# A minibinder on the loops of Glr1987

The surface that this binder covered on Glr1987, a protein from Cyanophyceae, was made mostly of loops. Two phenylalanines, a leucine and an isoleucine offered nonpolar footing among charged and polar side chains.

Target sequence: MQHLPSAPARAAAFLELAPEERRRVLKALGLNRYSSFLVPMSSSEANIVCVSRFLRHPERVKFPDLRGVELSGLDLAEINWIRGDLSGADLRGCGLVRANLLFARLEDANLGGADLRGATLAETVWTGATVSGCRFGAGLGLGEAARRDLTARGGLFGLSDFG

Starting binder, 83 residues: DVLERLVVEYVVRGVIIRVPITIRKDEAEIRITADGYVFIINTEIKPDDTKETIYKKVGRKVKHIPEILANMLDVSVDDVKLN

Here is the predicted structure of the unmutated complex.
């Protein structure tokens, strides 16, 4: 009788798989809607921890728990991260054009140089986040105080999107 | 203590989903229950907020309910209709 590996062990094994094999595993687990970031993500201790959260009870995942995830440089346009917990995430240089971040938590996340043009940013939390060089475009859903605060931190807003 | 209870109703593919809103002294809670999961939206209420201000604060968050329900139920937001 073979042992059933722990979620962290399964996450480490998953991150050693080639992209097409990762897709097959995610489909079998009912996690295919998260393939856009789970397939290209690098293998790291932080990402093993992140993937293990998805693998522990995959049938119960409704909103992604991405705390501490390392996704820098990836093209994640149009990703659905509604109510996602991205606290402490490394999102430097990510393409997040038209991403849906409604109710997302970005506390202490690093979005330096990320592209958020067209993203839905209503009800987002930015405490401690790094946004130097981040392109917000219109900043859809951000209130005026949040816009001023993020601009002071080096975030870039588009003139045509101010009204 | 609860000062007021409201309900917003949605029809999703023929099924009525009731979303209770509970207004307390220092916060209002919108409680969305669908597919065995609960999504809670809280709105801070300040001591000097008028009833009009409270309803405006809550209303701004109520407009997000269709997108949340659609995500929870894995349907198009176009399938979520205010009743």
């Amino acid at each position: 009788m073979q042992h059933l590996p722990s979620a962290p062990a399964r996450a480490a094994a998953f991150l050693e798989l080639a992209p097409e094999e990762r897709r097959r595993v995610l489909k079998a687990l009912g996690l295919n809607r998260y393939s856009s970031f789970l397939v290209p993500m690098s293998s790291s201790e932080a990402n093993i921890v992140c993937v293990s959260r998805f693998l522990r009870h995959p049938e119960r995942v409704k909103f992604p728990d991405l705390r501490g995830v390392e996704l820098s440089g990836l093209d994640l346009a149009e990703i659905n991260w509604i109510r996602g917990d991205l606290s402490g995430a490394d999102l430097r240089g990510c393409g997040l054009v038209r991403a849906n971040l409604l109710f997302a938590r970005l506390e202490d996340a690093n979005l330096g140089g990320a592209d958020l043009r067209g993203a839905t940013l209503a009800e987002t939390v930015w405490t401690g986040a790094t946004v130097s060089g981040c392109r917000f475009g219109a900043g859809l859903g951000l209130g005026e105080a949040a816009r001023r605060d993020l601009t002071a931190r080096g975030g870039l807003f588009g003139l045509s999107d101010f009204g | 203590d609860v000062l007021e209870r409201l309900v917003v109703e949605y029809v999703v593919r023929g099924v009525i989903i009731r979303v209770p809103i509970t207004i307390r002294k220092d916060e209002a809670e919108i409680r969305i229950t669908a597919d065995g999961y609960v999504f809670i939206i809280n709105t801070e209420i300040k001591p000097d907020d008028t009833k009009e201000t409270i309803y405006k604060k809550v209303g701004r968050k109520v407009k997000h309910i269709p997108e949340i329900l659609a995500n929870m139920l894995d349907v198009s937001v176009d399938d979520v209709k205010l009743n």

Every structure and every shift in binding described here came from computation, with nothing measured at the bench.

The binder's fourth strand laid Y37 against target R60 and K62, F39 against F63, R83 and F103, and I41 against F103. Its helix brought H64, E67, I68 and N71 onto the patch around target I82, L102 and F103. Binder D35 and K61 formed salt bridges with target K62 and E123, respectively. All substitutions below were made in the binder.

## Round 1: V38E

V38E outperformed the starting design in silico and became the running best. This valine on the fourth strand had only grazed target R83, and the glutamate made no lasting contact, so no direct interaction explained the gain. Elsewhere, binder I68 settled against target R83, while binder N71 exchanged its hydrogen bond to N80 for bonds to R83 and R33.

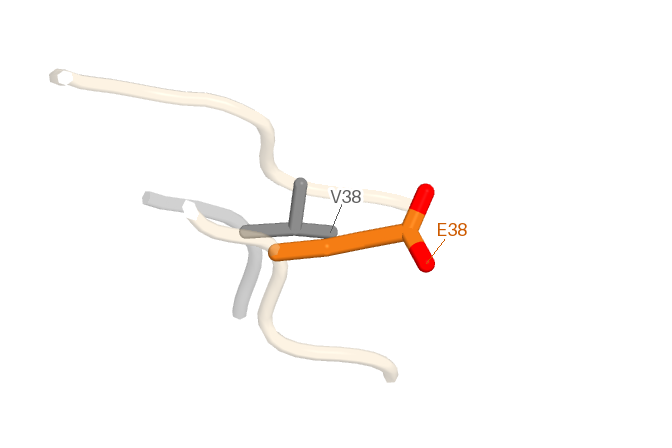
V38E, with no target residue near enough to draw; close-ups show the old side chain in gray, the new in orange and target residues in blue. Dashes in these pictures mark polar contacts in a single prediction; the description keeps to bonds found in a majority of the models.

## Round 2: F39L

With F39L, predicted affinity was far lower, and the running best stood. The phenylalanine had rested on target R83 and F103, whereas leucine touched F63 and R83 but missed F103. Binder N71 also lost its new hydrogen bonds. Hydrophobicity alone seemed insufficient at this strand position.

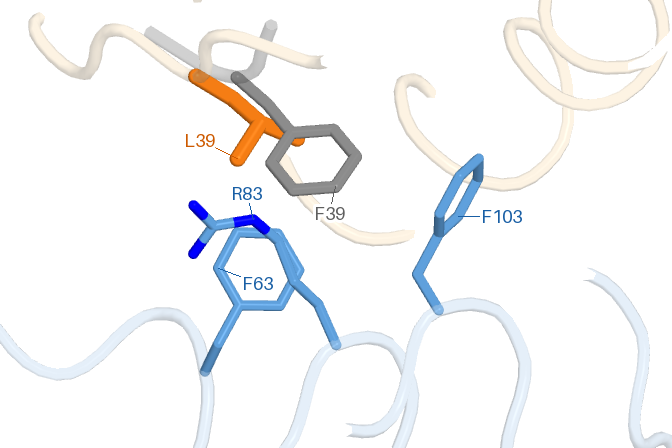
F39L with target F63, R83 and F103.

## Round 3: N71Y

N71Y was predicted to boost binding and was carried forward. The helix asparagine had touched target I82 and hydrogen-bonded to R33 and R83. Tyrosine spread across target R33, K62, F63, N80 and I82 and hydrogen-bonded to the K62 backbone. A broad ring with a polar tip plausibly suited this mixed surface, enough to outweigh losing the salt bridge from binder D35.

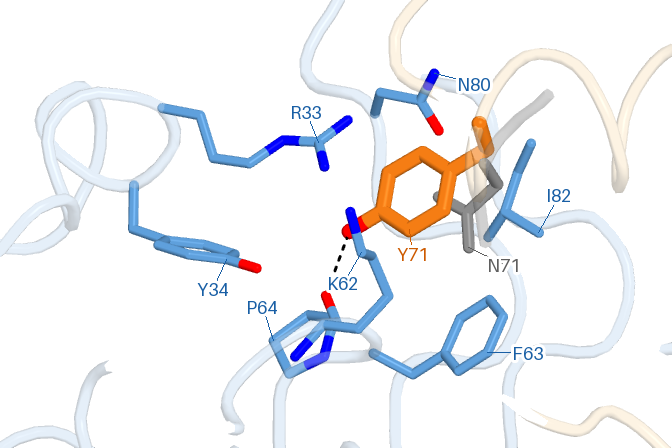
N71Y among target R33, Y34, K62, F63, P64, N80 and I82.

## Round 4: M72I

M72I left predicted affinity essentially unchanged and was not kept. Like methionine, isoleucine leaned from the helix onto target F63 and preserved a backbone hydrogen bond to K62. Either nonpolar shape apparently served.

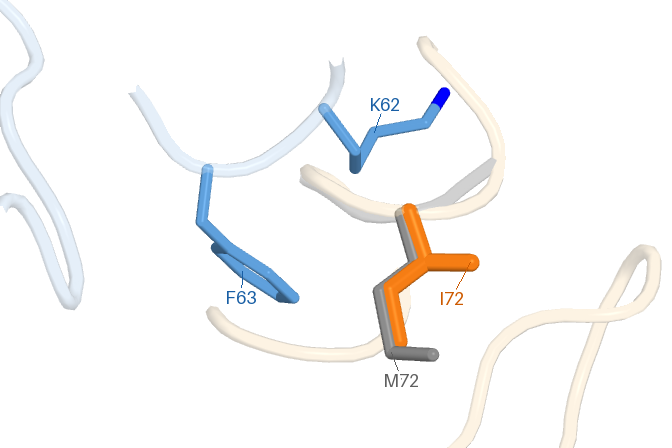
M72I beside target K62 and F63.

## Round 5: F39E

F39E underperformed the running best in silico and was dropped. The ring had by now spanned target F63, R83 and F103. Glutamate kept F63 and formed a salt bridge with R83, but gave up F103. The charge pair evidently did not repay the lost aromatic packing.

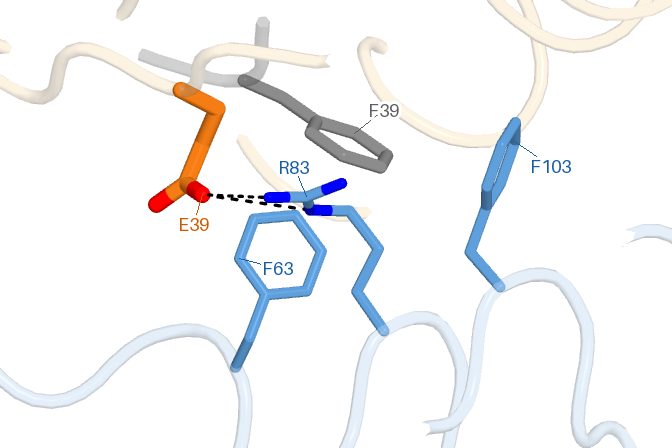
F39E with target F63, R83 and F103.

## Round 6: R18K/K61I/E67Q/I68V

By the model, R18K/K61I/E67Q/I68V was more likely to bind, and it became the running best. Position 18, on the second strand, made no stable target contact before or after. On the helix, I61 gave up the lysine's salt bridge to target E123 but added packing on F103, and the binder's own R60 took over the pairing with E123. Binder Q67 kept the hydrogen bond to target N100 and the contact with L102, while V68 stayed on F103. Fuller coverage of F103 may have helped, but no substitution could be credited individually.

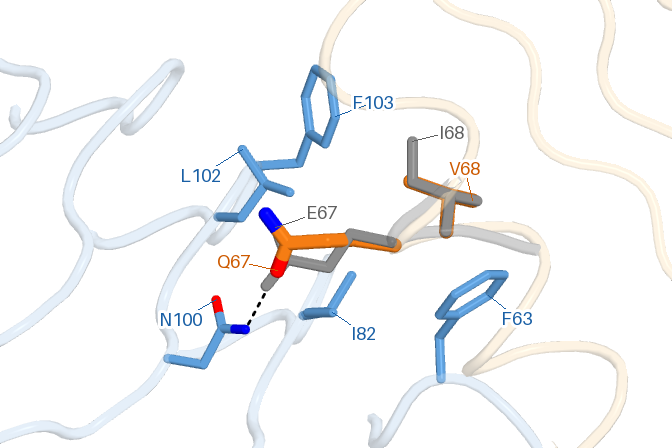
E67Q and I68V with target F63, I82, N100, L102 and F103.

## Round 7: Y37Q/Q67W/Y71V/D74W

Y37Q/Q67W/Y71V/D74W was predicted to diminish binding sharply and was discarded. The model could not place this binder reliably, so its new contacts were unknown. It had lost both tyrosines that flanked target K62, and carried bulky tryptophans at the former partner of target N100 and at a peripheral loop position. The blame could not be divided.

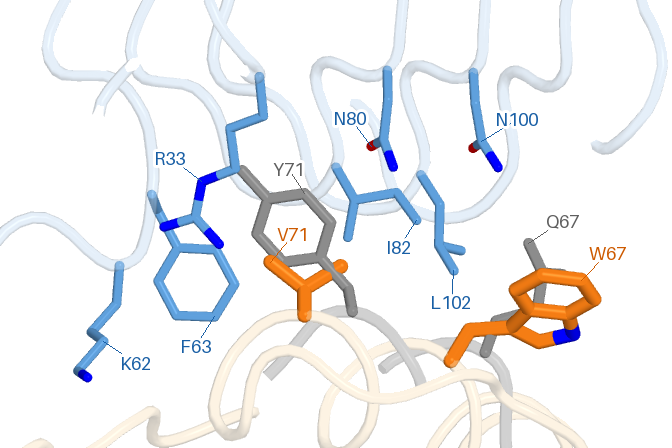
Y71V and Q67W with target R33, K62, F63, N80, I82, N100 and L102.

## Round 8: Y37K/F39K/Y71D/D74G

Predicted affinity was much lower for Y37K/F39K/Y71D/D74G, which was also set aside. No trustworthy binding arrangement emerged. Three interface rings had become charged side chains, and the two lysines replaced residues lying against target R60, K62 and R83. Lost packing and charge repulsion were both plausible causes.

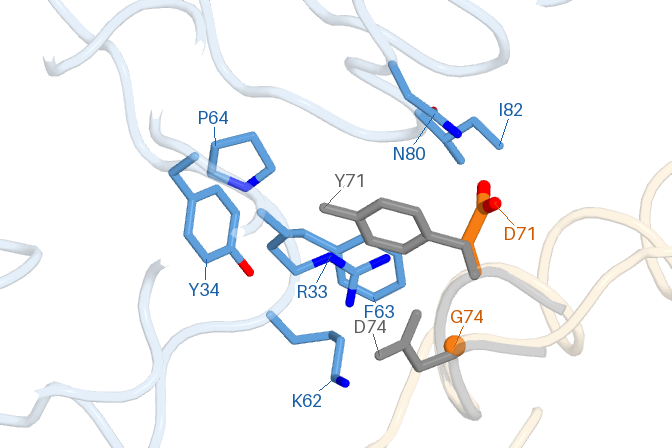
Y71D and D74G, overlaid on the earlier design's pose, with target R33, Y34, K62, F63, P64, N80 and I82.

## Round 9: Y37R/V68L/Y71I/M72D

The model rated Y37R/V68L/Y71I/M72D far less likely to bind, leaving the running best in place. Its position on the target was uncertain. Both tyrosines were gone, arginine replaced a residue that had faced basic side chains, and aspartate replaced the methionine on target F63. Any effect of the conservative V68L, at the contact with target F103, was hidden.

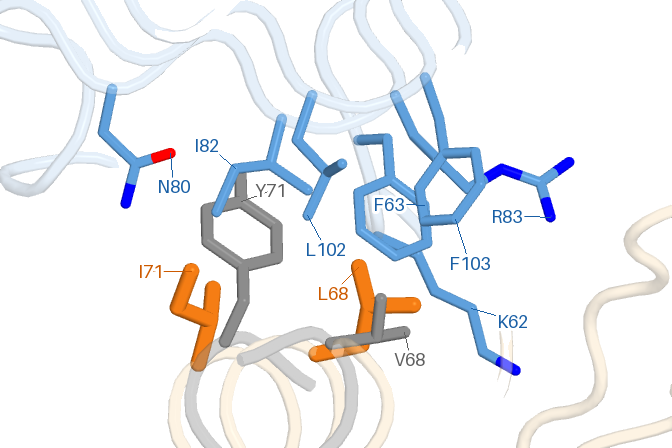
Y71I and V68L with target K62, F63, N80, I82, R83, L102 and F103.

## Round 10: F39S

F39S underperformed badly in silico and was not retained. Serine touched target F63 and hydrogen-bonded to R83, but lacked the ring's packing on R83 and F103. Binder Y71 also stopped packing against target K62. So small a side chain probably left the space between these residues underfilled.

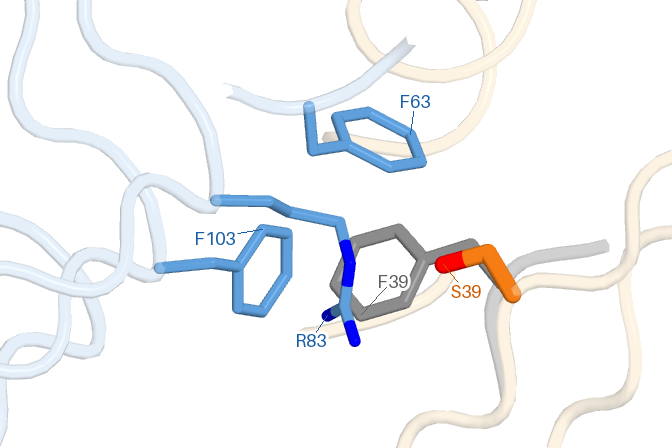
F39S with target F63, R83 and F103.

## Round 11: M72Q

For M72Q, predicted affinity was far below that of the running best, and methionine stayed. Glutamine merely brushed target K62 and R83, losing both the F63 packing and the backbone hydrogen bond. Binder F39 came away from F63 too. Since isoleucine had been tolerated, polarity seemed the likely problem.

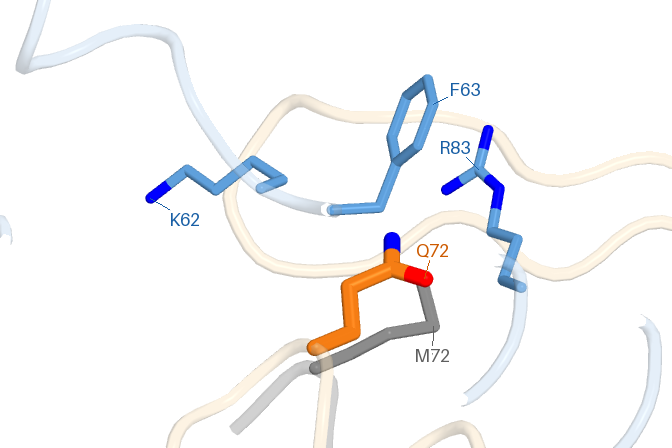
M72Q near target K62, F63 and R83.

## Round 12: I41E/I61E/Y71D/D74P

I41E/I61E/Y71D/D74P was predicted to diminish binding greatly and went no further. The complex could not be modelled with confidence. Both isoleucines had lain on target F103, a poor partner for carboxylates, and E61 might also have repelled target E123. With the tyrosine removed and a proline added to the loop as well, no single cause could be isolated.

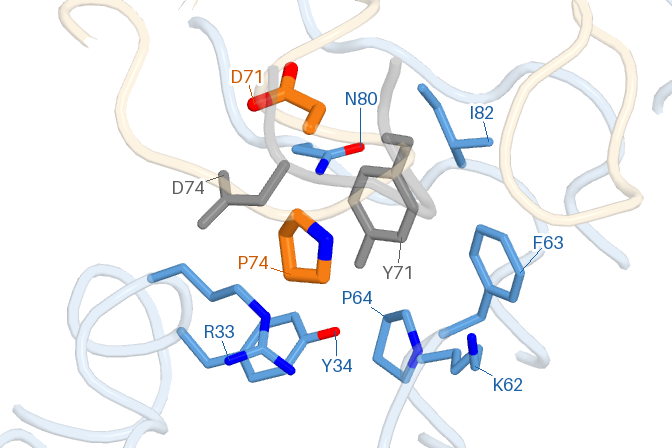
Y71D and D74P with target R33, Y34, K62, F63, P64, N80 and I82.

## Round 13: Y71A

Y71A was less likely to bind, by the model, so tyrosine remained. Alanine touched target F63 and I82 but lost R33, K62 and N80. Binder D35 regained its salt bridge with K62, while binder Y37 slipped off target E59 and R60. This single substitution supported the idea that the tyrosine's reach mattered.

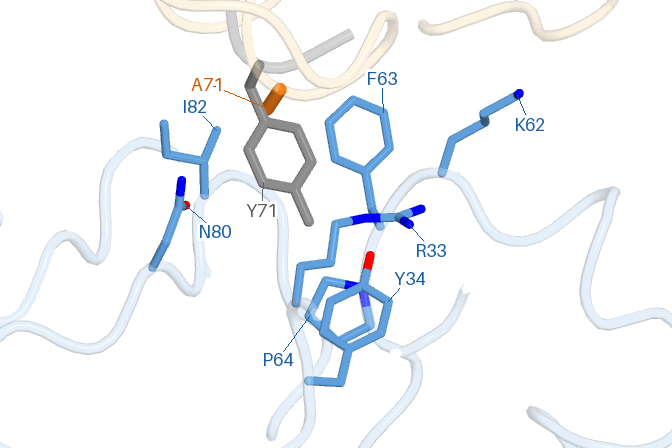
Y71A among target R33, Y34, K62, F63, P64, N80 and I82.

## Round 14: F39Q

F39Q fell far short of the running best in silico and was dropped. Glutamine kept contact with target F63 and R83 and added a hydrogen bond to R83, but binder Y71 and M72 lost their hydrogen bonds to target K62. Like leucine, glutamate and serine, it missed F103, suggesting that the ring's value lay in bridging to that residue.

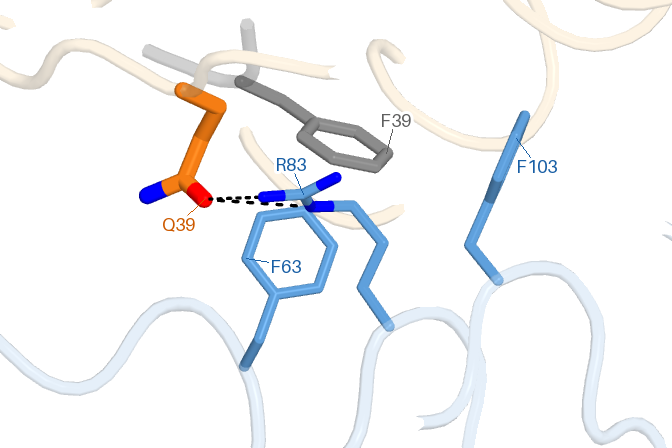
F39Q with target F63, R83 and F103.

## Round 15: D35Q

Predicted affinity was lower with D35Q, and aspartate was retained. This loop residue had been only in marginal contact with target K62, and glutamine found no consistent partner. The contacts explained little, although a negative charge near the lysine may have helped from a distance.

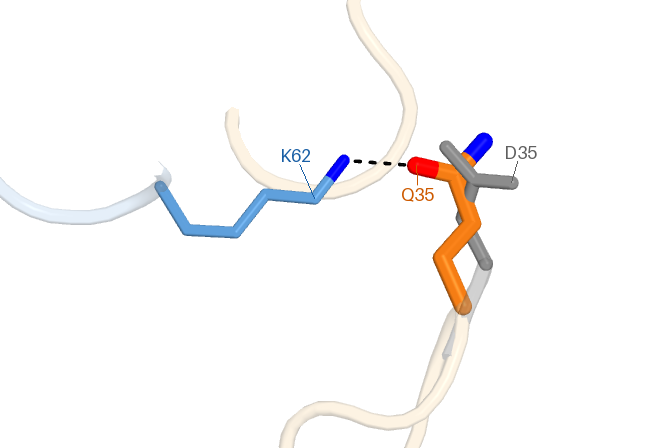
D35Q near target K62.

## Round 16: Y71E

Y71E was predicted to diminish binding severely and was not adopted. Glutamate touched target F63 and hydrogen-bonded to N80, but lost the tyrosine's contacts with R33 and K62 and formed no salt bridge with either. Binder F39 also left F63, and M72 lost its bond to K62. An unpaired charge against a phenylalanine may explain why the drop exceeded that for alanine.

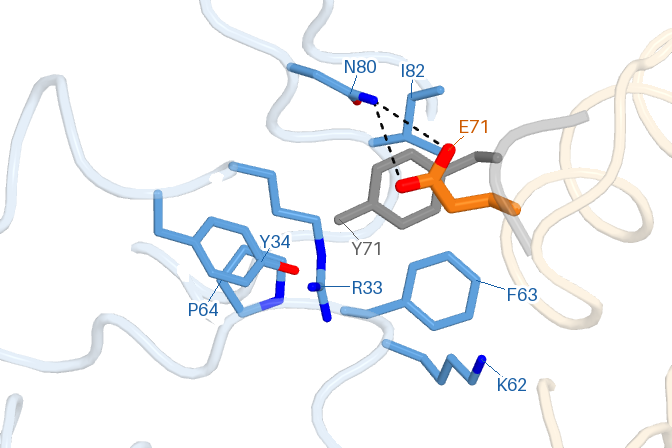
Y71E among target R33, Y34, K62, F63, P64, N80 and I82.

## The final design

The best design overall came from round 6 and carried R18K/V38E/K61I/E67Q/I68V/N71Y. It far outperformed the start in silico, with a confidently modelled interface.

Final binder: DVLERLVVEYVVRGVIIKVPITIRKDEAEIRITADGYEFIINTEIKPDDTKETIYKKVGRIVKHIPQVLAYMLDVSVDDVKLN

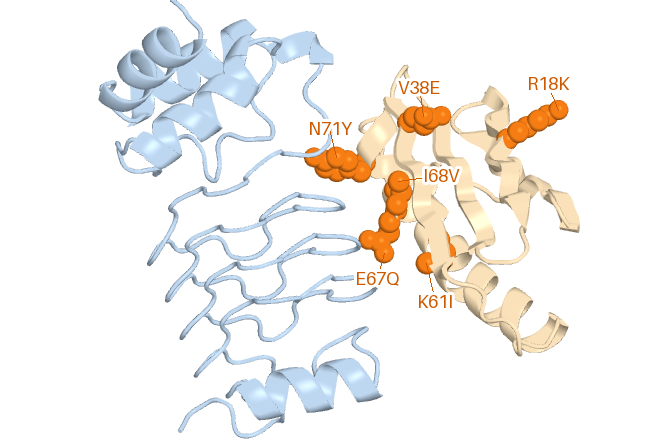
The whole final complex, with the target in pale blue, the binder in pale orange and side chains that differ from the start as orange spheres.

## What this target wants from a binder

The predictions favored nonpolar cover for target F63 and F103, anchored by two binder rings. Position 39 did best as phenylalanine, bridging F63, R83 and F103. Position 71 did best as tyrosine, lying across R33, K62, F63 and N80 while hydrogen-bonding to the K62 backbone. Position 72 needed a nonpolar side chain on F63, either methionine or isoleucine.

Around these, binder I41, I61, H64 and V68 enclosed target F103, binder Y37 lay along target R60 and K62, binder Q67 bonded to N100, and binder R60 paired with E123. None of these was tested alone, so their exact requirements remained less certain. At the edge, the predictions preferred aspartate to glutamine at binder position 35 and glutamate to valine at 38.

They disfavored shrinking either anchor ring, making position 72 polar, or replacing several packing residues at once with polar or charged ones. Even beside the target's arginines and lysine, a new hydrogen bond or salt bridge at an anchor position did not make up for the lost ring.